Side-chain replacements in an antibody Fv designed against a DUF4880 domain-containing protein

The target is a DUF4880 domain-containing protein from Burkholderiales.

Target sequence: METNEWIARCSARLHAQWPRLHREQRDEVARDLWHDQRWQQSEPEVAVVEWLSQGIPVPVGTQL

Starting Fv, numbered sequentially along each chain: VH: EVQLVESGGGLVQPGGSLRLSCAASGFTFSSYDMHWVRQAPGKGLEWVASIETRDGDTYYADSVKGRFTISADTSKNTAYLQMNSLRAEDTAVYYCARDTYTGRGGIAYWGQGTLVTVSS VL: DIQMTQSPSSLSASVGDRVTITCRASQSIFFILAWYQQKPGKAPKLLIYSATSLQSGVPSRFSGSRSGTDFTLTISSLQPEDFATYYCQQSLSESWTFGQGTKVEIK

This is the structural model for those sequences.
């Protein structure tokens, strides 16, 4: 699966599970999940649900 | 310094209208969601409405849908809450608030609130 | 709407006590829960976001934990400035909901 396709599917599933997560933040989380070895072999939808269920915070920079 | 200043509260009769303003400073306004949260006297917190300032998408509590309209003017760094068909149960302090950037929950910045009293 | 049920509604404690407040969601909200402190006449202050993450500037005596749909705020050693009302809040769904609040009073 192409990286962009994986990220796009991941971001779409995040939107379905967490409607109030901003588009920019969904894409950032999706990119972060892609770069985490734990998730690279998973389908994007599985990765999202497992990440949400485990309660592991996504490393995201703070903006002002 | 992030600052949020509410204005426009006051006394209004049932069925009346009122417009609240929230002047924001100290951050890039279009980069954050804005929220209104209210608190009736002696009661808990109740989320009222949110707006995504970049996209204009809006969200409302069921208790206010069809009566309240949240909006934002990015050229003025100001969010608004238009309140129509006011009821006694809308009596509350109304806080303007901004989220923590991440959007993962948490409202990090709050104004000092403006009181709306709906009474005959 | 997702209901957030806090317990207890109030508690009395002494300075130095360990205080635990719980919040239960009516359905899964994953880790998407925040805790707030509010003192009379003041706006709420964010303490914890994402169930366990400490907001910048919040003392380390505050901590959050999660087990399924049960969430806990713990104050490890209560200080005089911690007497306040505490709220949990979910922000997963389109409609956000707060718990009813827990008032922490001096014993």
């Amino acid at each position: 699966m192409e990286t962009n396709e994986w990220i796009a599917r991941c971001s779409a599933r995040l939107h379905a599970q967490w409607p109030r997560l901003h588009r920019e933040q969904r894409d950032e989380v999706a990119r972060d999940l892609w770069h985490d070895q734990r998730w690279q072999q998973s389908e994007p939808e599985v990765a999202v649900v497992e990440w949400l269920s485990q309660g592991i915070p996504v490393p995201v920079g703070t903006q002002l | 310094e992030v600052q949020l200043v509410e204005s426009g509260g006051g006394l209004v009769q049932p069925g009346g209208s009122l417009r609240l303003s929230c002047a924001a400073s100290g951050f890039t306004f279009s980069s954050y969601d804005m929220h209104w949260v209210r608190q009736a006297p002696g009661k808990g917190l109740e989320w009222v409405a949110s707006i995504e300032t970049r996209d204009g998408d809006t969200y409302y509590a069921d208790s206010v849908k069809g009566r309240f309209t949240i909006s934002a003017d990015t050229s003025k760094n100001t969010a608004y809450l238009q309140m129509n068909s006011l009821r006694a149960e809308d009596t509350a302090v109304y806080y303007c608030a901004r989220d923590t950037y991440t959007g993962r929950g948490g409202i990090a910045y709050w104004g000092q609130g403006t009181l709306v009293t709906v009474s005959s | 709407d997702i209901q957030m049920t806090q317990s207890p509604s109030s508690l009395s404690a002494s300075v130095g006590d360990r205080v635990t407040i719980t919040c239960r969601a009516s359905q899964s909200i994953f880790f998407i829960l925040a805790w707030y402190q509010q003192k009379p006449g003041k706006a709420p202050k964010l303490l914890i976001y994402s169930a366990t993450s400490l907001q910048s500037g919040v003392p380390s005596r505050f901590s959050g934990s999660r087990s399924g749909t049960d969430f806990t705020l713990t104050i490890s050693s209560l200080q005089p400035e911690d007497f306040a009302t505490y709220y949990c809040q979910q922000s997963l769904s389109e409609s956000w909901t707060f718990g009813q609040g827990t008032k922490v009073e001096i014993k």

All structures and changes in binding described here are a computational model's predictions, not measurements.

Step 1. Replacing heavy-chain T with I at position 28, in CDR-H1, is computed to be neutral. Neither side chain keeps a steady contact with the target, so the added hydrophobic surface apparently has nothing to bury against. The starting design remains the incumbent.

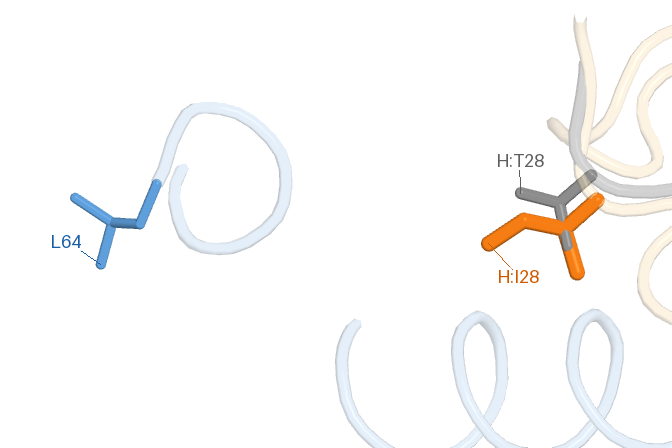
Heavy-chain T to I at position 28 is shown near target L64, with the old side chain gray, the new one orange and the target blue. Dashes in these pictures mark polar contacts in a single prediction; the text goes by what most predictions agree on, which may be fewer bonds.

Step 2. The heavy-chain replacements F to I at position 27 and Y to V at 32 (CDR-H1), with R to N at 54 (CDR-H2), leave the score about level and are not kept. Position 27 stays out of contact. V32 cannot make the tyrosine's hydrogen bond to the backbone of target L64, and N54 only grazes target H22 and E24, where arginine formed a salt bridge with E24. Heavy-chain D55 also loses its salt bridge to target R23. These polar contacts seem to contribute little overall.

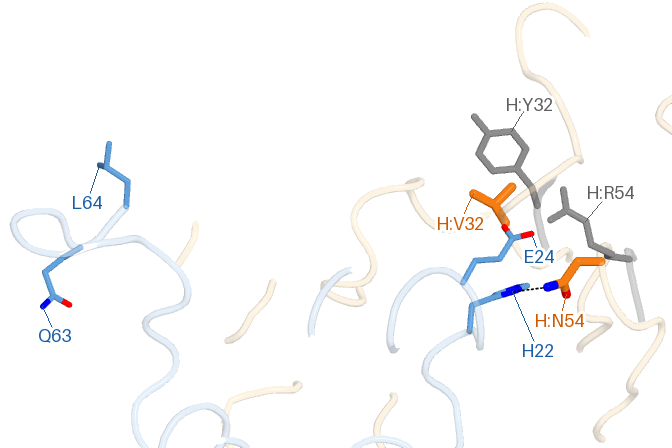
Heavy-chain R to N at position 54 and Y to V at 32 are shown with target H22, E24, Q63 and L64.

Step 3. Heavy-chain G to V at position 103, in CDR-H3, is computed to be favorable. Glycine scarcely reaches target W18, R20 and L21, whereas valine packs against W18, L21 and W51. Filling this hydrophobic space plausibly outweighs the loss of heavy-chain R104 packing on target W18 and of the salt bridge from heavy-chain D55 to target R23. This variant becomes the incumbent.

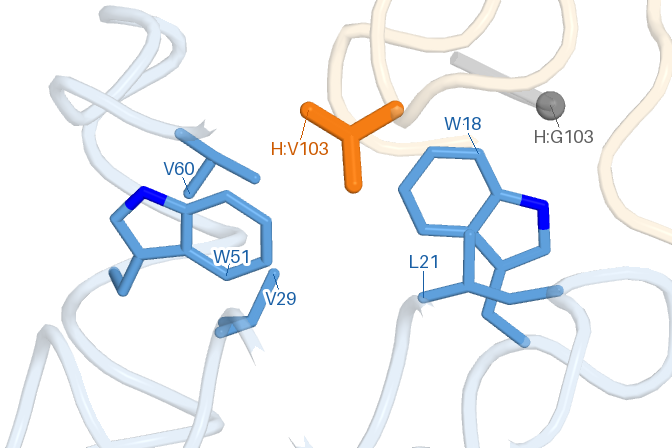
Heavy-chain G to V at position 103 is shown with target W18, L21 and W51, the old binder laid onto the new pose.

Step 4. Heavy-chain D to T at position 33 (CDR-H1) and E to S at 52 (CDR-H2), with light-chain S to Y at 93 (CDR-L3), give a variant far inferior by the score, which is discarded. No reliable binding arrangement is predicted. In the incumbent, E52 packs against target H22, D33 brushes it, and S93 lies at the edge of target R20. Removing both carboxylates beside the histidine may be costly, but the bulky tyrosine could also be responsible.

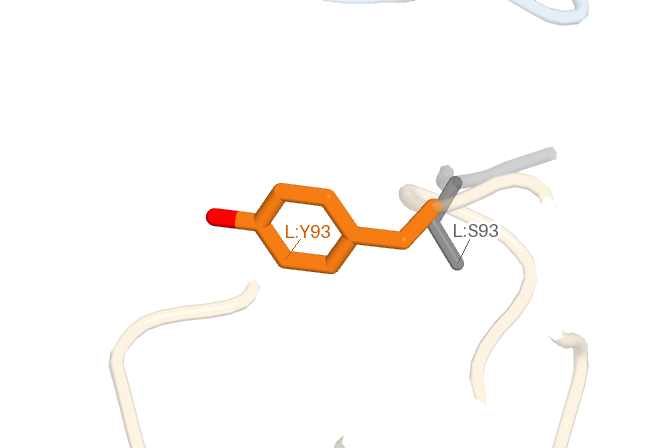
Light-chain S to Y at position 93 is shown on the earlier design's pose, with no target residue close enough to draw.

Step 5. Heavy-chain T to P at position 102 (CDR-H3), combined with light-chain F to Y at 31 (CDR-L1) and L to Y at 92 (CDR-L3), is computed to be unfavorable. P102 leaves target T62 to pack against Q25 and form a backbone hydrogen bond with it. Y31 lies on target Q54 and G55, whereas phenylalanine covered W18, W51, L52 and G55. Y92 keeps the leucine's contact with target W18 and adds packing and hydrogen bonds to Q17. The new bonds bring no net gain, the cause is unresolved, and the incumbent stands.

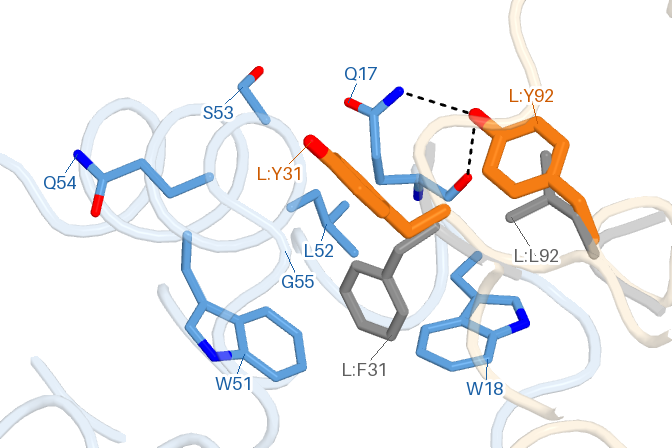
Light-chain F to Y at position 31 and L to Y at 92 are shown with target Q17, W18 and W51 through G55.

Step 6. Light-chain I to L at position 32, in CDR-L1, is inferior by the score and is not retained. Both isomers pack against target W18, but light-chain S91 loses its backbone hydrogen bond to that residue. In this setting, the altered branching may shift the fit around the tryptophan.

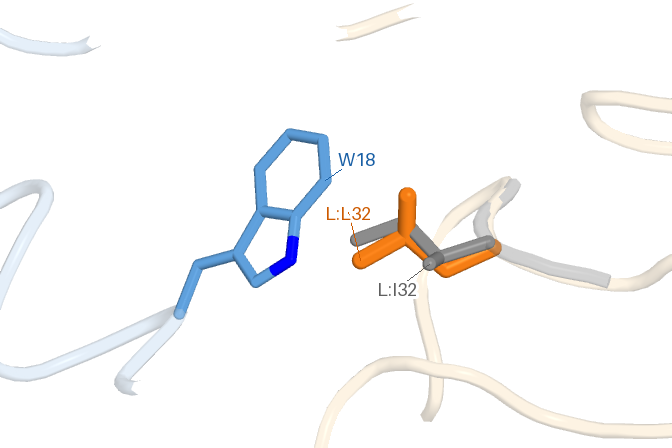
Light-chain I to L at position 32 is shown with target W18.

Step 7. The light-chain replacements F to L at position 30 and F to I at 31 (CDR-L1), with S to G at 53 (CDR-L2), are computed to be strongly unfavorable. The model cannot place this Fv with confidence. In the incumbent, which is kept, F30 rests on target Q17 and L52, F31 spans W18, W51, L52 and G55, and light-chain S53 has no steady partner. Smaller aliphatic groups may cover this surface poorly, although the glycine could also loosen its loop.

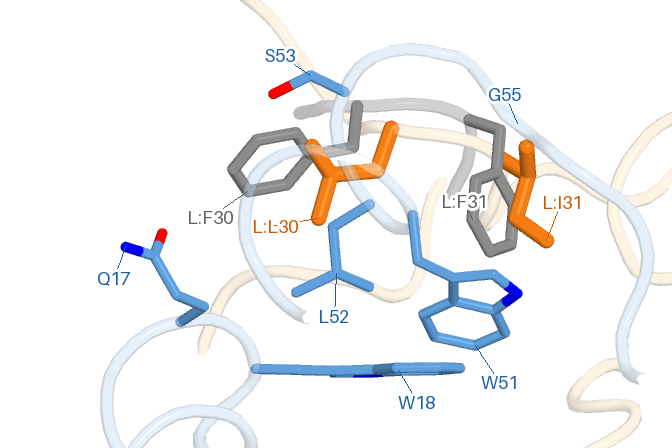
Light-chain F to I at position 31 and F to L at 30 are shown with target Q17, W18, W51, L52 and G55.

Step 8. Heavy-chain Y to K at position 101 (CDR-H3), with light-chain F to Y at 31 and L to R at 92, yields a design superior by the score, and it becomes the incumbent. K101 packs against target H22, giving up the tyrosine's hydrogen bonds to E24 and Q25 and its contact with Q63. Y31 shifts from the hydrophobic patch to target S53 and Q54, retaining G55. R92 trades packing on target W18 for hydrogen bonds to the side chain and backbone of Q17, a role suited to its long reach and several donors. Light-chain E94 gains packing on target P19. Y31 and bonding to Q17 also appear in step 5, so neither guarantees a gain.

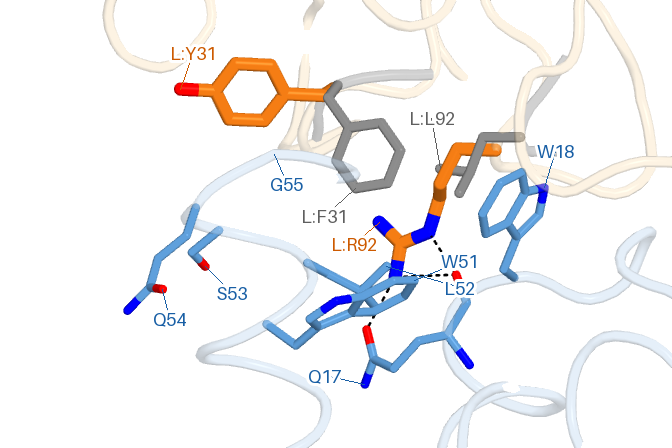
Light-chain F to Y at position 31 and L to R at 92 are shown with target Q17, W18 and W51 through G55.

Step 9. With light-chain F to M at position 30, Y to L at 31 and E to R at 94 (CDR-L3), the design is far inferior by the score and is dropped. Its docking is uncertain. The rings removed lay against target Q17 and L52 through G55, while E94 packed on P19 and bonded through its backbone to R20. Both the loss of aromatic surface and a new positive charge near target R20 are plausible causes.

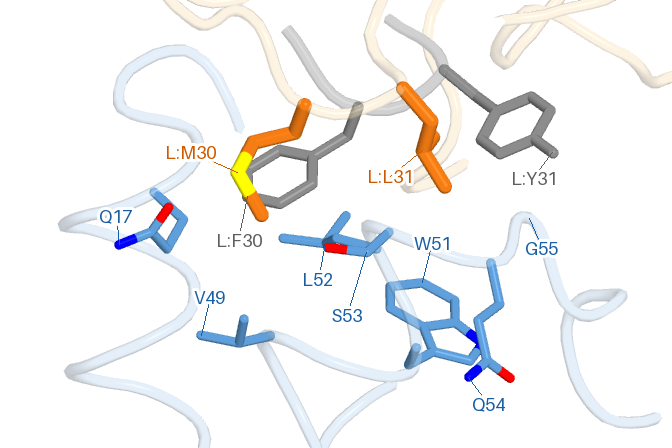
Light-chain Y to L at position 31 and F to M at 30 are shown with target Q17 and W51 through G55.

Step 10. Light-chain F to L at position 30, Y to W at 31 and R to H at 92 are together computed to be highly unfavorable, leaving the incumbent in place. Again no dependable complex emerges. Histidine may be too short to reproduce the arginine's bonds to target Q17, and tryptophan needs more room than tyrosine. As in steps 7 and 9, F30 is removed from target Q17 and L52, but position 31 changes each time too.

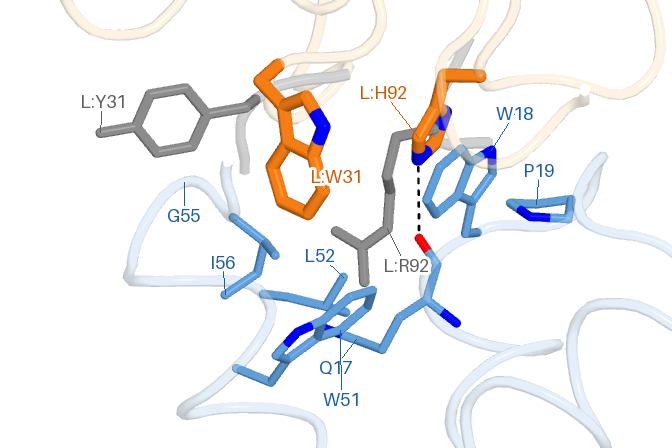
Light-chain Y to W at position 31 and R to H at 92 are shown with target Q17, W18, W51, L52 and G55.

Step 11. Heavy-chain K to Y at position 101, with light-chain I to L at 32 and S to Y at 91 (CDR-L3), is computed to be favorable and gives the new incumbent. The restored Y101 keeps the lysine's packing on target H22, and regains a hydrogen bond to E24 and one from its backbone to Q25. L32 packs against target W18, as isoleucine did. Y91 preserves the backbone hydrogen bond to W18 and adds ring packing, while light-chain E94 no longer packs on target P19. The bond lost with L32 in step 6 survives here, suggesting that the leucine's effect depends on its neighbors.

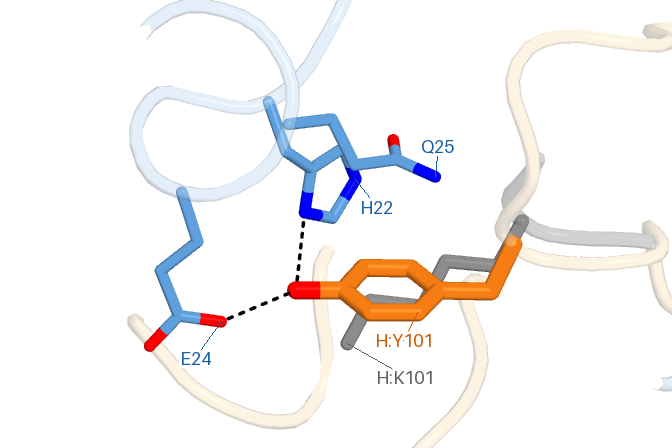
Heavy-chain K to Y at position 101 is shown with target H22, E24 and Q25, the old binder laid onto the new pose.

Step 12. Heavy-chain Y to I at position 101 is computed to make little difference, so tyrosine stays. Isoleucine gives up the hydrogen bonds to target E24 and Q25, but packs against W18 and R20 and pairs its backbone with that of H22. Heavy-chain R104 gains contact with target L64. Position 101 apparently accommodates different chemistries by finding different partners.

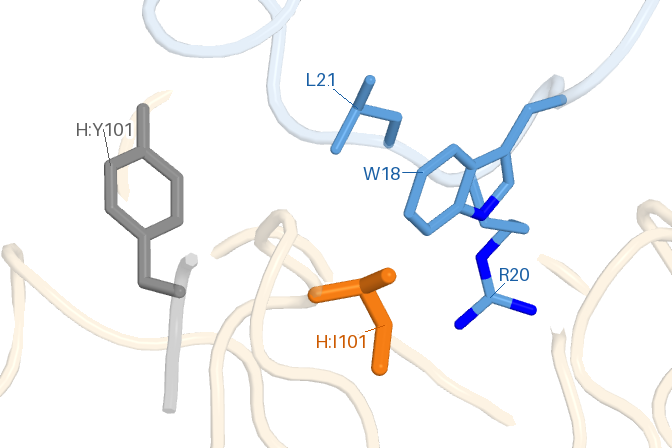
Heavy-chain Y to I at position 101 is shown with target W18, R20 and L21, the old binder laid onto the new pose.

Step 13. Heavy-chain D to S at position 33 and Y to N at 59 (CDR-H2), with light-chain Y to W at 31, prove far inferior by the score and are set aside. S33 still hydrogen-bonds to target H22, but without the aspartate's charge. N59 hardly reaches target R20, against which tyrosine packed, and heavy-chain Y101 loses its bond to target E24. W31 spreads over target W18, W51, L52, G55 and P57 and bonds to the backbones of W51 and L52. This broader footprint does not rescue the variant, perhaps because the hold on target R20 and H22 matters more.

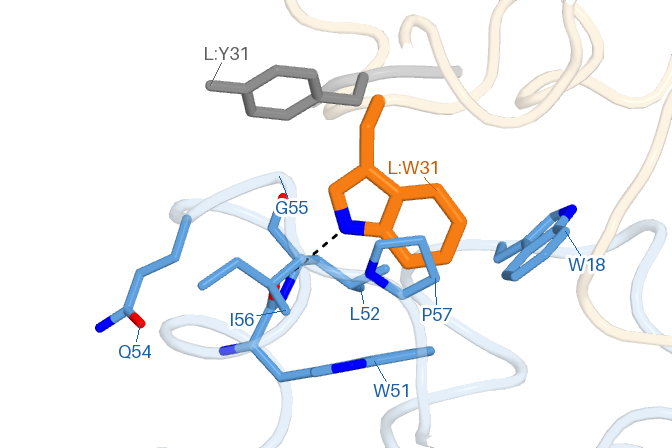
Light-chain Y to W at position 31 is shown with target W18, W51, L52, G55 and P57.

Step 14. Heavy-chain E to D at position 52 and T to P at 102, with light-chain Y to S at 91, are computed to be unfavorable and are not adopted. D52 hydrogen-bonds to target H22 instead of packing on it, and P102 presses more closely against Q25. However, heavy-chain D33 and Y101 lose their contacts with target H22, Y101 loses its bond to E24, and S91 only skims W18. Thinner coverage of W18 or rearrangement around H22 could explain the result. Proline's rigidity is also suspect, given step 5.

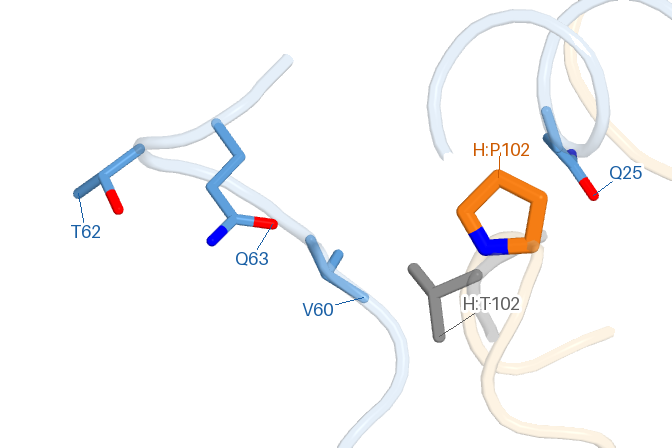
Heavy-chain T to P at position 102 is shown with target Q25, V60, T62 and Q63.

Step 15. Heavy-chain R to S at position 54 is roughly equivalent by the score, and the incumbent is unchanged. The salt bridge to target E24 gives way to a glancing contact with H22. In agreement with step 2, this ion pair seems dispensable, possibly because water solvates the separated charges about as well.

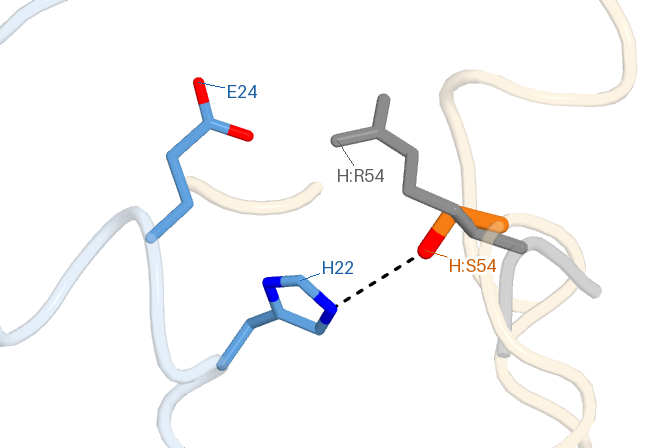
Heavy-chain R to S at position 54 is shown with target H22 and E24.

Step 16. Heavy-chain D to A at position 33, with light-chain Y to F at 31 and W to Y at 96 (CDR-L3), is computed to be markedly unfavorable and is rejected. No trustworthy pose is obtained. Alanine cannot make the aspartate's hydrogen bond to target H22, and tyrosine offers target R20 a smaller ring than tryptophan. F31 removes a hydroxyl near target S53 through G55, but earlier incumbents accommodate phenylalanine, making the other replacements likelier causes.

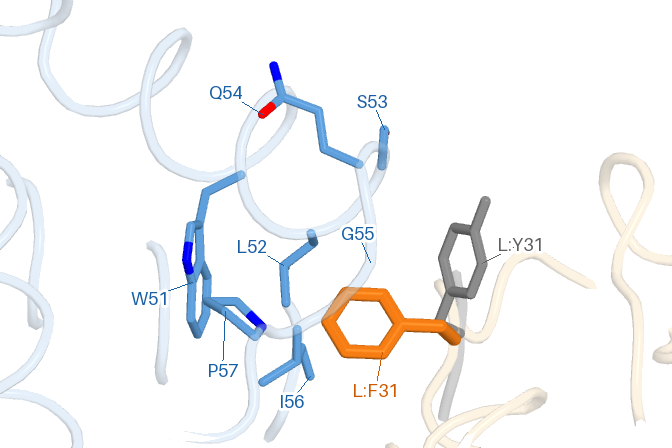
Light-chain Y to F at position 31 is shown with target W51 through P57, the variant laid onto the earlier design's pose.

The best design is that of step 11, which is far superior to the start by the score and has a confidently predicted interface. It carries heavy-chain V103 and light-chain Y31, L32, Y91 and R92.

Final sequence: VH: EVQLVESGGGLVQPGGSLRLSCAASGFTFSSYDMHWVRQAPGKGLEWVASIETRDGDTYYADSVKGRFTISADTSKNTAYLQMNSLRAEDTAVYYCARDTYTVRGGIAYWGQGTLVTVSS VL: DIQMTQSPSSLSASVGDRVTITCRASQSIFYLLAWYQQKPGKAPKLLIYSATSLQSGVPSRFSGSRSGTDFTLTISSLQPEDFATYYCQQYRSESWTFGQGTKVEIK

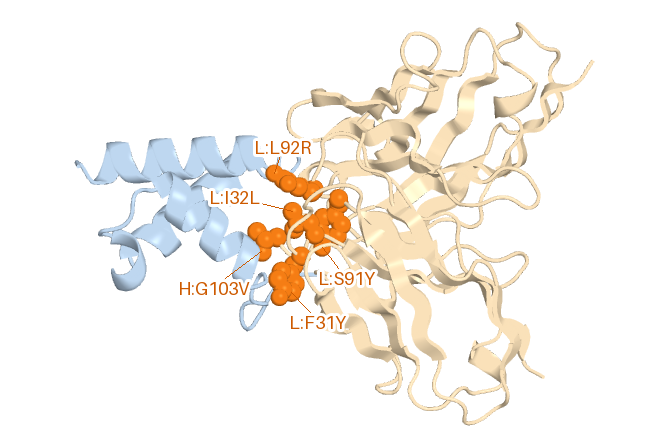
The whole final complex is shown with the target pale blue, the binder pale orange and side chains that differ from the start as orange spheres.

The predictions favor a binder that surrounds the target loop from W18 to H22. Target W18 is best met by hydrophobic side chains: heavy-chain V103, which also covers L21 and is the only gain traced to a single replacement, and light-chain L32 paired with Y91. The rings of heavy-chain Y59 and light-chain W96 suit target R20, while acidic heavy-chain D33 and E52 flank H22. Beside this loop, the favored design bonds to target Q17 through light-chain R92 and lays light-chain F30 and Y31 against target L52 through G55. Heavy-chain positions 28, 54 and 101 are more permissive.

The predictions disfavor combinations that remove the heavy-chain D33 carboxylate, shrink the rings around target R20, replace light-chain F30, put tryptophan or an aliphatic residue at light-chain 31, or introduce proline at heavy-chain 102, although none of these is tested alone. They also disfavor light-chain L32 as an isolated replacement next to S91, and they do not reliably reward extra hydrogen bonds or a broader footprint.